# Design review: a nanobody against an HxlR-type helix-turn-helix protein

The target is an HTH hxlR-type domain-containing protein from Alphaproteobacteria.

Target sequence: MTMQDGKTRFPEGHLTCPVRRTLSVISGKWTLLILHELMVQPRRFNALKRDLNGISQRLLTAQLKAMVEEGLVHREVHDVVPPHVEYSLTAKGHSLKPVIDALEAWGAAEIAAEPAG

Starting nanobody, numbered sequentially along the chain: DVQLVESGGGLVNPGGSLRLSCAASGRTDIINAMGWFRQAPGKEREFVVAITTSGRTVDAVSLEGRFTISRDNAKNTVYLQINSLRPEDTAVYYCASGNLDDDDDEWLPDYVDYWGQGTLVTVSS

Predicted starting complex, target first:
Amino acid sequence: MTMQDGKTRFPEGHLTCPVRRTLSVISGKWTLLILHELMVQPRRFNALKRDLNGISQRLLTAQLKAMVEEGLVHREVHDVVPPHVEYSLTAKGHSLKPVIDALEAWGAAEIAAEPAG
Amino acid sequence: DVQLVESGGGLVNPGGSLRLSCAASGRTDIINAMGWFRQAPGKEREFVVAITTSGRTVDAVSLEGRFTISRDNAKNTVYLQINSLRPEDTAVYYCASGNLDDDDDEWLPDYVDYWGQGTLVTVSS
Repeated sequence: MTMQDGKTRFPEGHLTCPVRRTLSVISGKWTLLILHELMVQPRRFNALKRDLNGISQRLLTAQLKAMVEEGLVHREVHDVVPPHVEYSLTAKGHSLKPVIDALEAWGAAEIAAEPAG
Repeated sequence: DVQLVESGGGLVNPGGSLRLSCAASGRTDIINAMGWFRQAPGKEREFVVAITTSGRTVDAVSLEGRFTISRDNAKNTVYLQINSLRPEDTAVYYCASGNLDDDDDEWLPDYVDYWGQGTLVTVSS
């Protein structure tokens, strides 16, 4: 792949796999779970951390930074005194709602199919 | 539902010392850490020092040990001792409460749930 092509993410001769492209953006369970929580409403960091039960502060910081860099999440610092920080989904982030909904539907069907105990 | 009340700011000469206090009230059961940030005119708010309920402290590397935090857990109060004051320490000092995990070595504004109103420290020349 050369910079003249500018459109190819794989070595010359490769076709871009749409699923692989999606996974490059939303890899890891925390990315999907953060998306799921932010689909509901914007959140401050500690509220999001509480809802994501088990994530460390360091890991959540790293995940949110990566999601901002990928254009999925917007970090807003309100310029009031004192400032406060909120995280929300961008339009790109919201466009993943059908993916999140499909994950939920599949998981719900699996749970419902479990034998009575 | 946490209120933070700062006190102790004022005018001080270079080389002097000052002690700030911050008392927390309300739902203090959700507080894991308290600490201090400061904001000089025209600058971003910057981390100074924080302390957890267990007594572990984290401070900004650039402050050269001039800022010492302590905590009275029974009173939900933290104290900031500022020594060897310099004109560049002039700022509004804000008390903060929020979370600090055991492996964190810094405290970001993102981790803060509640802020105090701020107390002005002015170091004259």

All structures and binding outcomes described here were predicted by computer, and none was measured.

## CDR3 along the target's helices and strands

The first variant was Asp104Lys/Asp105Ser/Tyr111Phe. In the binder's CDR3, Asp104 hydrogen-bonded to target Gln57 and Asp105 grazed target Arg58. Tyr111 lay against target Phe45 and Gln57 and hydrogen-bonded to Thr61. Computed binding stayed about level, and the starting design was retained. Phe111 kept the ring contacts and a backbone bond to target Asn46 but lost the Thr61 bond. Lys104 only brushed Arg58, and Ser105 made no lasting contact. The tyrosine hydroxyl may be dispensable, though the other mutations could have masked its loss.

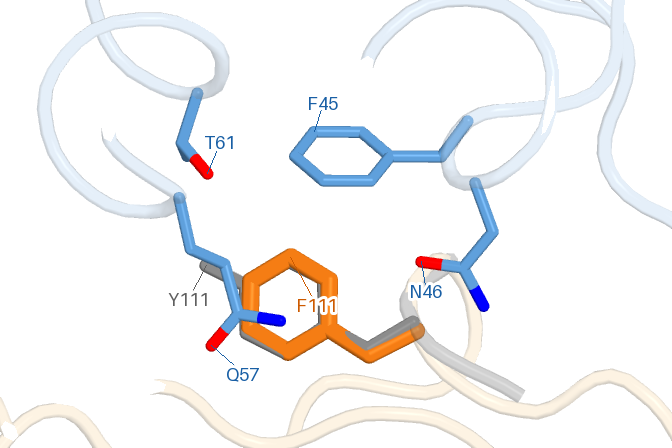
Tyr111Phe beside target Phe45, Asn46, Gln57 and Thr61, with the old side chain gray, the new one orange and target residues blue. Dashes in these pictures mark polar contacts in a single prediction; a bond that most other predictions lack is treated as absent in the text.

Next came Ile31Gly/Asn99Phe/Pro109Glu. Ile31 in CDR1 and Pro109 in CDR3 had no persistent target contact, while the backbone of Asn99 bonded to target Gln57. This variant was a better predicted binder and became the best design so far. Phe99 kept the backbone bond and laid its ring against target Asn46, Glu109 skimmed target Val77 and Val85, and Gly31 stayed clear. Binder Asp101 gained a backbone bond to Gln57 as Asp104 lost its bond to that residue. The added ring contact is a plausible cause, but the three mutations were not separated.

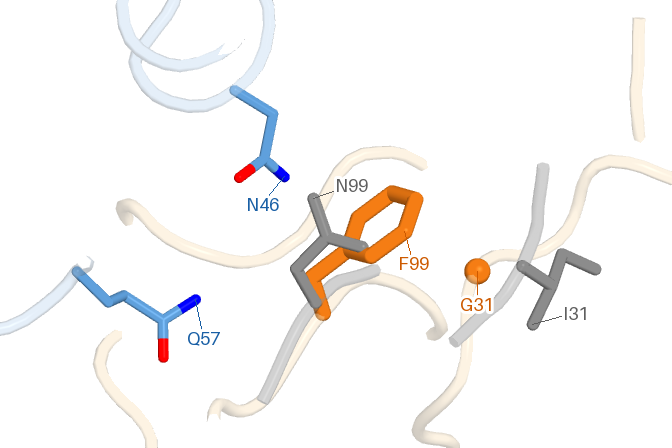
Asn99Phe and Ile31Gly, shown with target Asn46 and Gln57.

Asp110Glu lengthened a binder side chain that rested on target Phe45 and Val85, formed a salt bridge with Arg75 and hydrogen-bonded to Tyr87. The predicted effect was negative, so Asp110 stayed. Glutamate kept all the same partners, and the contacts therefore do not explain the loss. Its extra methylene may make those interactions harder to hold without strain.

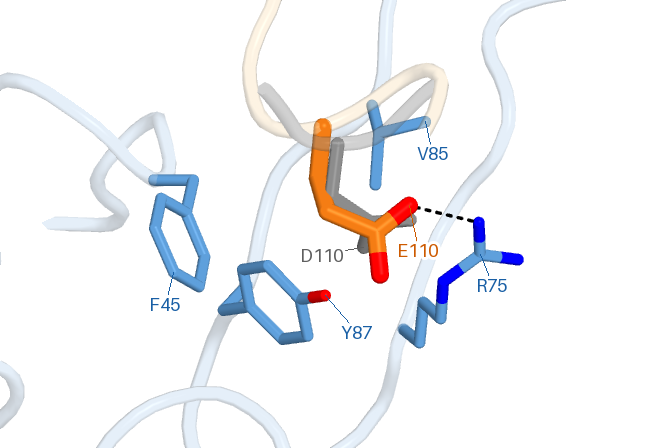
Asp110Glu among target Phe45, Arg75, Val85 and Tyr87.

Asp104Val replaced an aspartate that by now only grazed target Gln57 and Arg58. Computed binding went up, and the mutation was carried forward. Val104 sat against Gln57. A small nonpolar group probably covers this side chain at less cost than a carboxylate, which must shed water and was getting little in return.

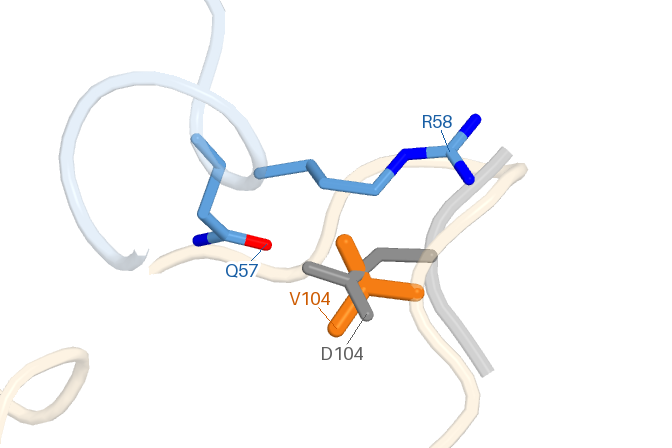
Asp104Val next to target Gln57 and Arg58.

Phe99Asn/Val104Asp/Asp110Glu removed the ring on target Asn46 and the valine on Gln57, and again lengthened the partner of Arg75. Predicted affinity was much lower, and the variant was dropped. Asp104 hydrogen-bonded to Gln57, while Glu110 kept the salt bridge and leaned on target Phe45, Val85 and Tyr87. Binder Asp101 traded its backbone bond to Gln57 for a salt bridge with target Lys49. These polar contacts apparently could not make up for the lost nonpolar ones, and Asp110Glu had already been unfavorable alone.

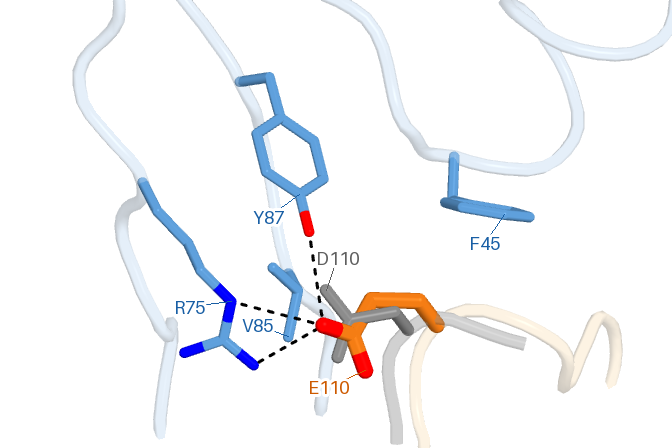
Asp110Glu in the triple variant, with target Phe45, Arg75, Val85 and Tyr87.

## The binder's acidic residues and the target's Gln57 and Arg44

Leu100Tyr/Asp101Trp/Asp103Trp put three aromatic residues into CDR3. Leu100 had lightly touched target Gln57, Asp101 had nestled against it with hydrogen bonds, and Asp103 had formed a salt bridge with target Arg58. The variant was a far poorer predicted binder and was set aside.

The nanobody settled in a different position. Trp101 lost steady contact, Trp103 lay on Arg58 and Thr61, and the backbones of Tyr100 and Trp103 bonded to Gln57, which Phe99 and Val104 no longer held. New contacts appeared, including a salt bridge from binder Asp105 to target Lys65, but the rings had probably disrupted a closer fit around Gln57.

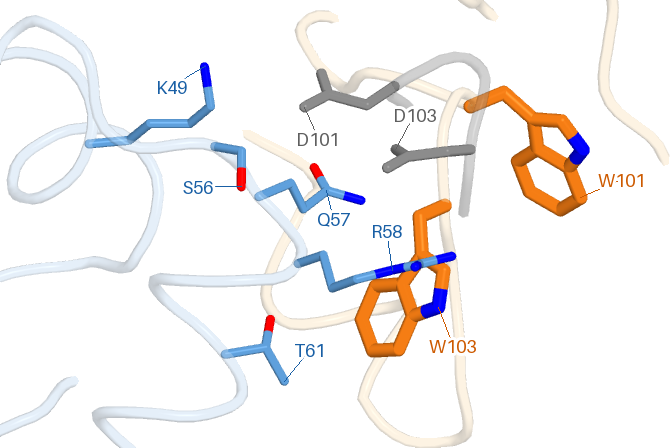
Asp103Trp and Asp101Trp near target Lys49, Ser56, Gln57, Arg58 and Thr61.

Phe99Ile/Asp110Asn/Asp113Lys changed the ring on target Asn46, the acid paired with Arg75, and Asp113, which hydrogen-bonded to Asn46 and, through its backbone, to target Arg44. By the model, this variant was much less likely to bind, and it was not kept. No reliable complex emerged, so new contacts could not be read. Removing two negative charges and adding a positive one near target arginines is a likely cause, though no single mutation can be blamed.

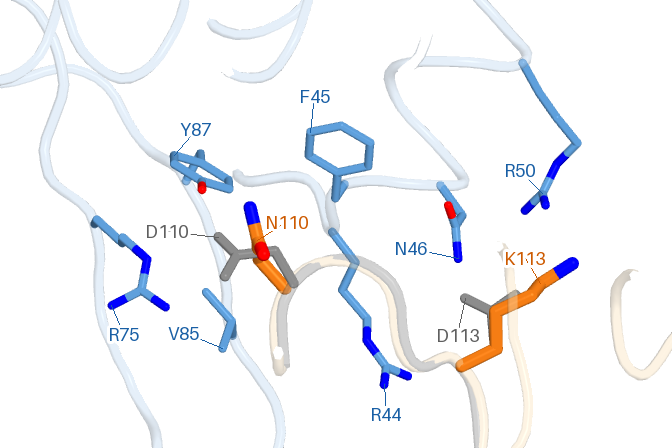
Asp110Asn and Asp113Lys laid onto the earlier design's pose, with target Arg44, Phe45, Asn46, Arg50, Arg75, Val85 and Tyr87.

Asp101Leu changed only the residue that lay against target Gln57 and hydrogen-bonded to its backbone. Computed binding fell sharply, and Asp101 was retained. The model could not place this variant with confidence. Leucine branches like aspartate but its side chain cannot accept a hydrogen bond, which suggests that the polar group is what anchors this part of the loop.

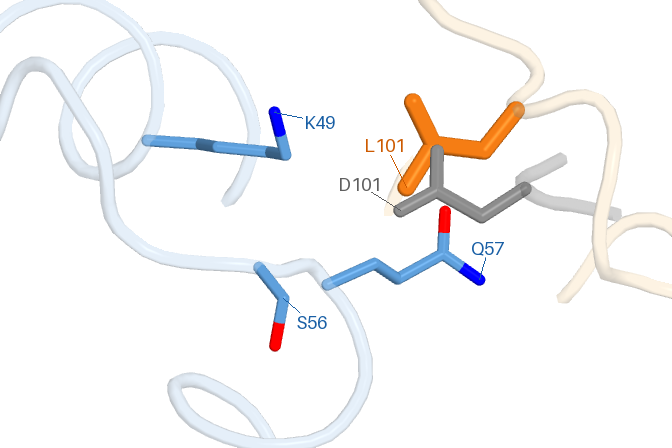
Asp101Leu with target Lys49, Ser56 and Gln57.

Leu100Glu altered the neighboring residue, which had only a glancing contact with target Gln57. The predicted effect was strongly negative, and leucine stayed. Glu100 found no lasting partner, and the binder moved on the target. So slight a contact hardly explains the loss. Leucine may support the loop's shape, or another acid may be repelled by the aspartates nearby.

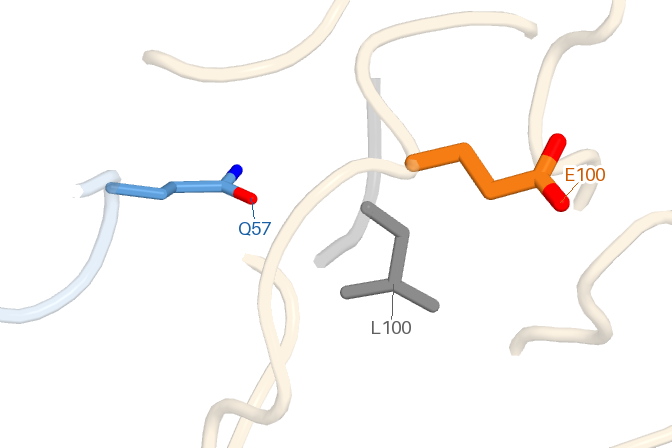
Leu100Glu beside target Gln57.

Leu108Pro replaced a CDR3 residue that just reached target Thr61. Predicted affinity was essentially unchanged, and the mutation was not adopted. Pro108 made no steady contact, so the leucine's touch probably mattered little, and the loop appeared to tolerate a stiffer backbone here.

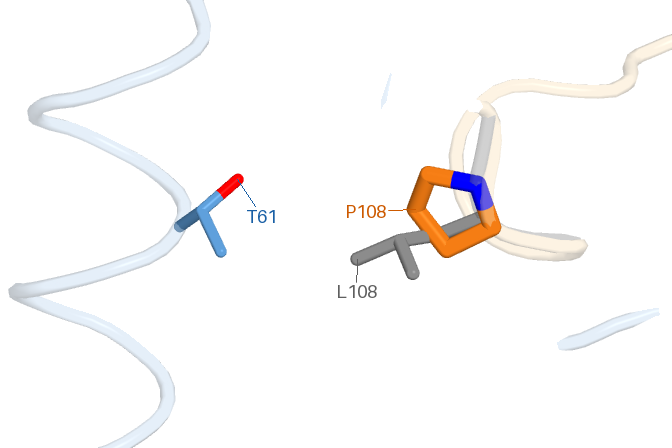
Leu108Pro near target Thr61.

Asp113Arg reversed the charge of the residue bonded to target Asn46 and Arg44. The result was a much poorer predicted binder with no dependable placement, and it was discarded. Arginine cannot replace aspartate as a hydrogen-bond acceptor, and it would bring a long, positive side chain toward target Arg44 and Arg50. The earlier variant containing Lys113 fits the same reading.

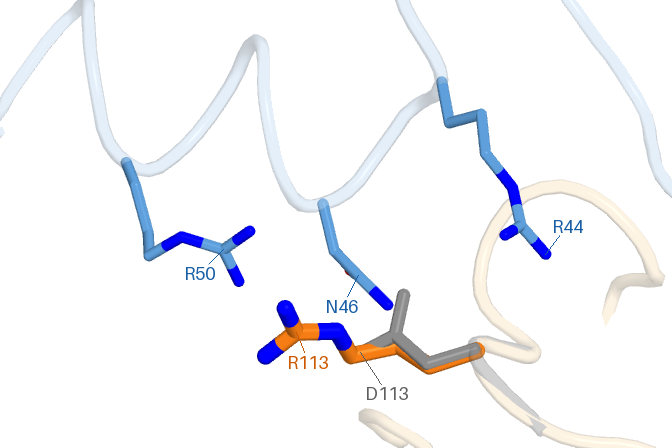
Asp113Arg laid onto the earlier design's pose, with target Arg44, Asn46 and Arg50.

## Aromatic residues facing the target's Phe45 and Asn46

Phe99Trp enlarged the binder ring lying on target Asn46. Computed binding held about steady, so Phe99 remained. Tryptophan reproduced both that contact and the backbone bond to Gln57. There seemed to be room for a larger ring, but no further partner for it.

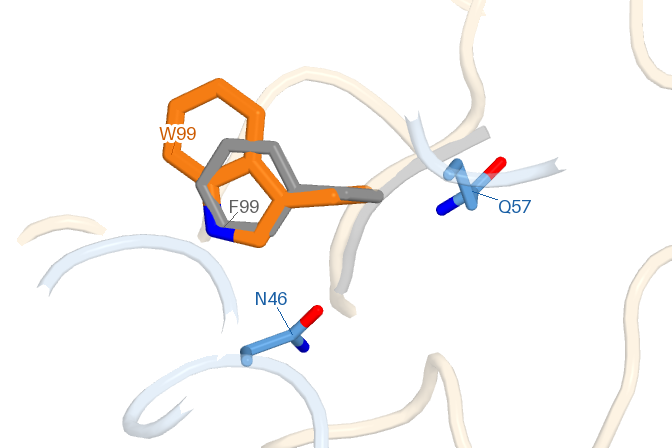
Phe99Trp with target Asn46 and Gln57.

Phe99Val/Asp103Ser/Tyr111Asp removed the ring on target Asn46, the salt bridge to Arg58, and the tyrosine that spanned Phe45, Gln57 and Thr61. Predicted affinity was far lower, and the variant was abandoned. Its position on the target was too uncertain to interpret. Placing a charge where a ring had covered Phe45 was probably costly, but the other two losses may have contributed.

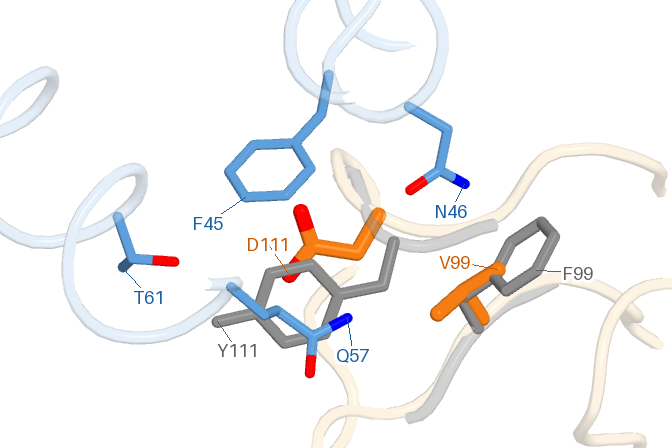
Tyr111Asp and Phe99Val laid onto the earlier design's pose, with target Phe45, Asn46, Gln57 and Thr61.

Val104Thr/Asp110Phe/Tyr111Gln changed the valine on target Gln57 and both residues touching target Phe45. The model rated it much less likely to bind and gave no trustworthy complex, so the best design so far stood. Phe110 could supply neither the Arg75 salt bridge nor the Tyr87 hydrogen bond, and Gln111 had no ring. The site seems to need the acid and the ring in their original places, although Thr104 was not tested separately.

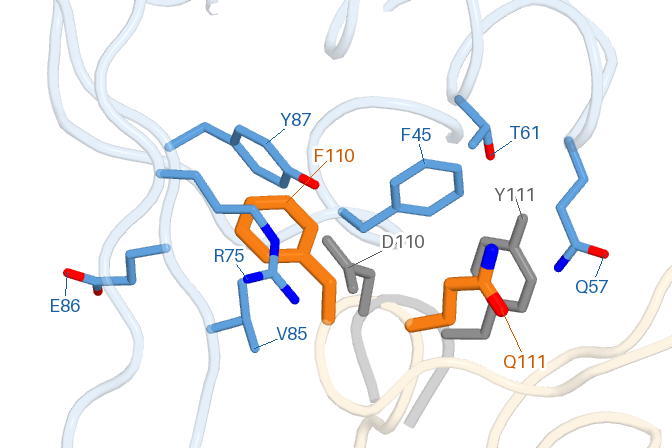
Asp110Phe and Tyr111Gln laid onto the earlier design's pose, with target Phe45, Gln57, Thr61, Arg75, Val85, Glu86 and Tyr87.

## CDR1 and the CDR3 stretch between the target's Arg58 and Val85

Ile30Ser/Met34Arg/Trp107Phe changed two CDR1 residues and one in CDR3, none in regular contact with the target. The predicted effect was positive, and all three mutations were carried forward. The new residues also stayed off the target, but binder Val104 now lay against Arg58 as well as Gln57. Direct contacts at the mutated sites do not explain the gain, which may have come from a change in how CDR3 was supported.

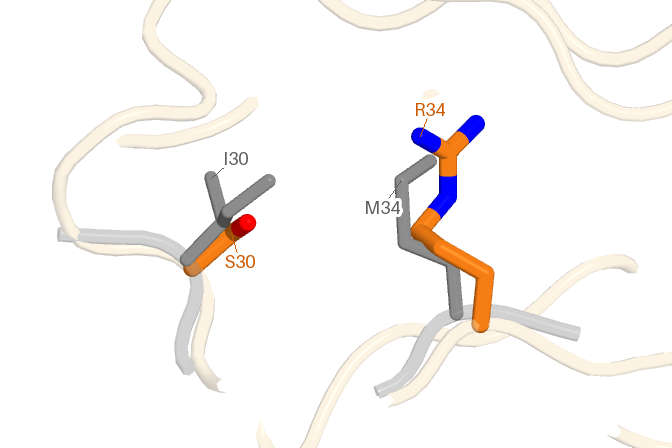
Ile30Ser and Met34Arg, with no target residue close enough to be drawn.

In Asp103Tyr/Asp110Gly/Tyr111Asp, the replaced residues were Asp103, now only grazing target Arg58, and the acid and ring that flanked target Phe45. Computed binding dropped steeply, no credible pose was found, and the variant was rejected. Glycine leaves no side chain for Arg75 or Tyr87, and an aspartate one position along apparently could not stand in for Asp110 while also displacing the ring. The share due to Tyr103 is unknown.

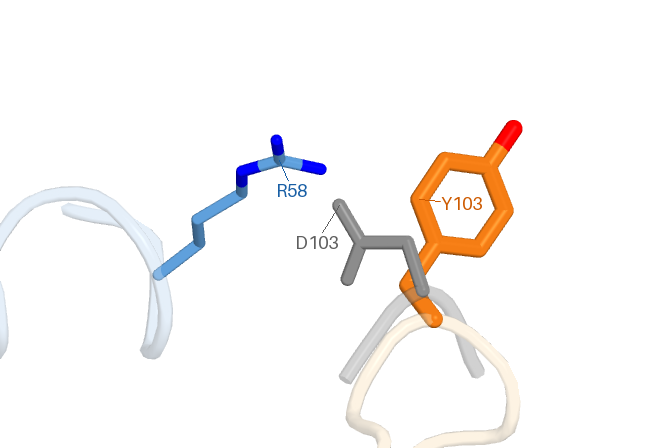
Asp103Tyr laid onto the earlier design's pose, with target Arg58.

Glu109Ile replaced a glutamate that skimmed target Val77 and Val85. Predicted affinity was about the same, and Glu109 was kept. Ile109 fitted against both valines, and binder Phe99 regained a contact with target Asn46 that had lapsed. The nonpolar match looked suitable, but this patch may be too peripheral to add much.

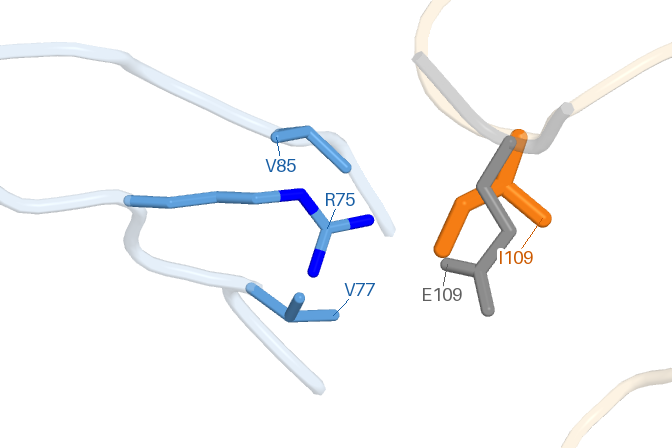
Glu109Ile near target Arg75, Val77 and Val85.

## The interface as a whole

The best design overall carried Ile30Ser/Ile31Gly/Met34Arg/Asn99Phe/Asp104Val/Trp107Phe/Pro109Glu. It was a far better predicted binder than the starting nanobody, and its interface was modelled with confidence.

Final sequence: DVQLVESGGGLVNPGGSLRLSCAASGRTDSGNARGWFRQAPGKEREFVVAITTSGRTVDAVSLEGRFTISRDNAKNTVYLQINSLRPEDTAVYYCASGFLDDDVDEFLEDYVDYWGQGTLVTVSS

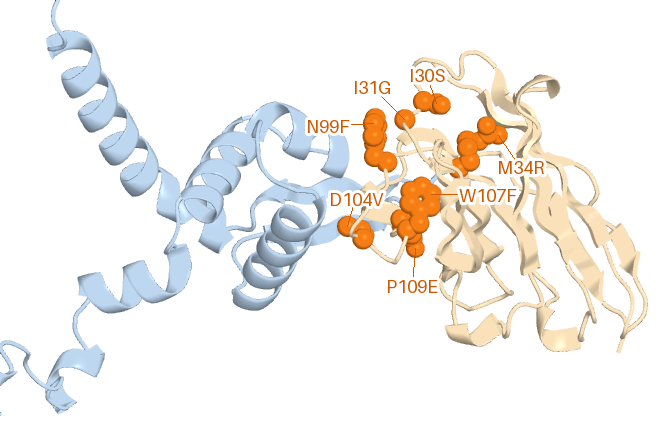
The final complex, with the target pale blue, the binder pale orange and side chains that differ from the start as orange spheres.

The predictions favor an interface carried by CDR3, with short acids at binder positions 101, 110 and 113. Asp101 holds target Gln57, Asp110 joins Arg75 and Tyr87 beside Phe45, and Asp113 engages Asn46 and Arg44. Each lost ground when mutated alone, Asp110 even to glutamate.

Around these anchors, the model prefers an aromatic ring at 111 over target Phe45, a small nonpolar residue at 104 against Gln57 and Arg58, and leucine at 100. Phenylalanine and tryptophan served equally at 99. The case for rings at 99 and 111 is less direct, because they were only removed in combined variants. Binder Val112 bonds to target Arg44 through its backbone, and framework Arg45 and Trp115 meet the target's Pro82–Pro83 loop, but none of the three was varied.

Positions 108 and 109 appear tolerant, and residues away from the target are worth exploring. The predictions argue against a positive charge at 113, a hydrophobic residue at 101, an acid at 100, and crowding positions 100 to 103 with large rings.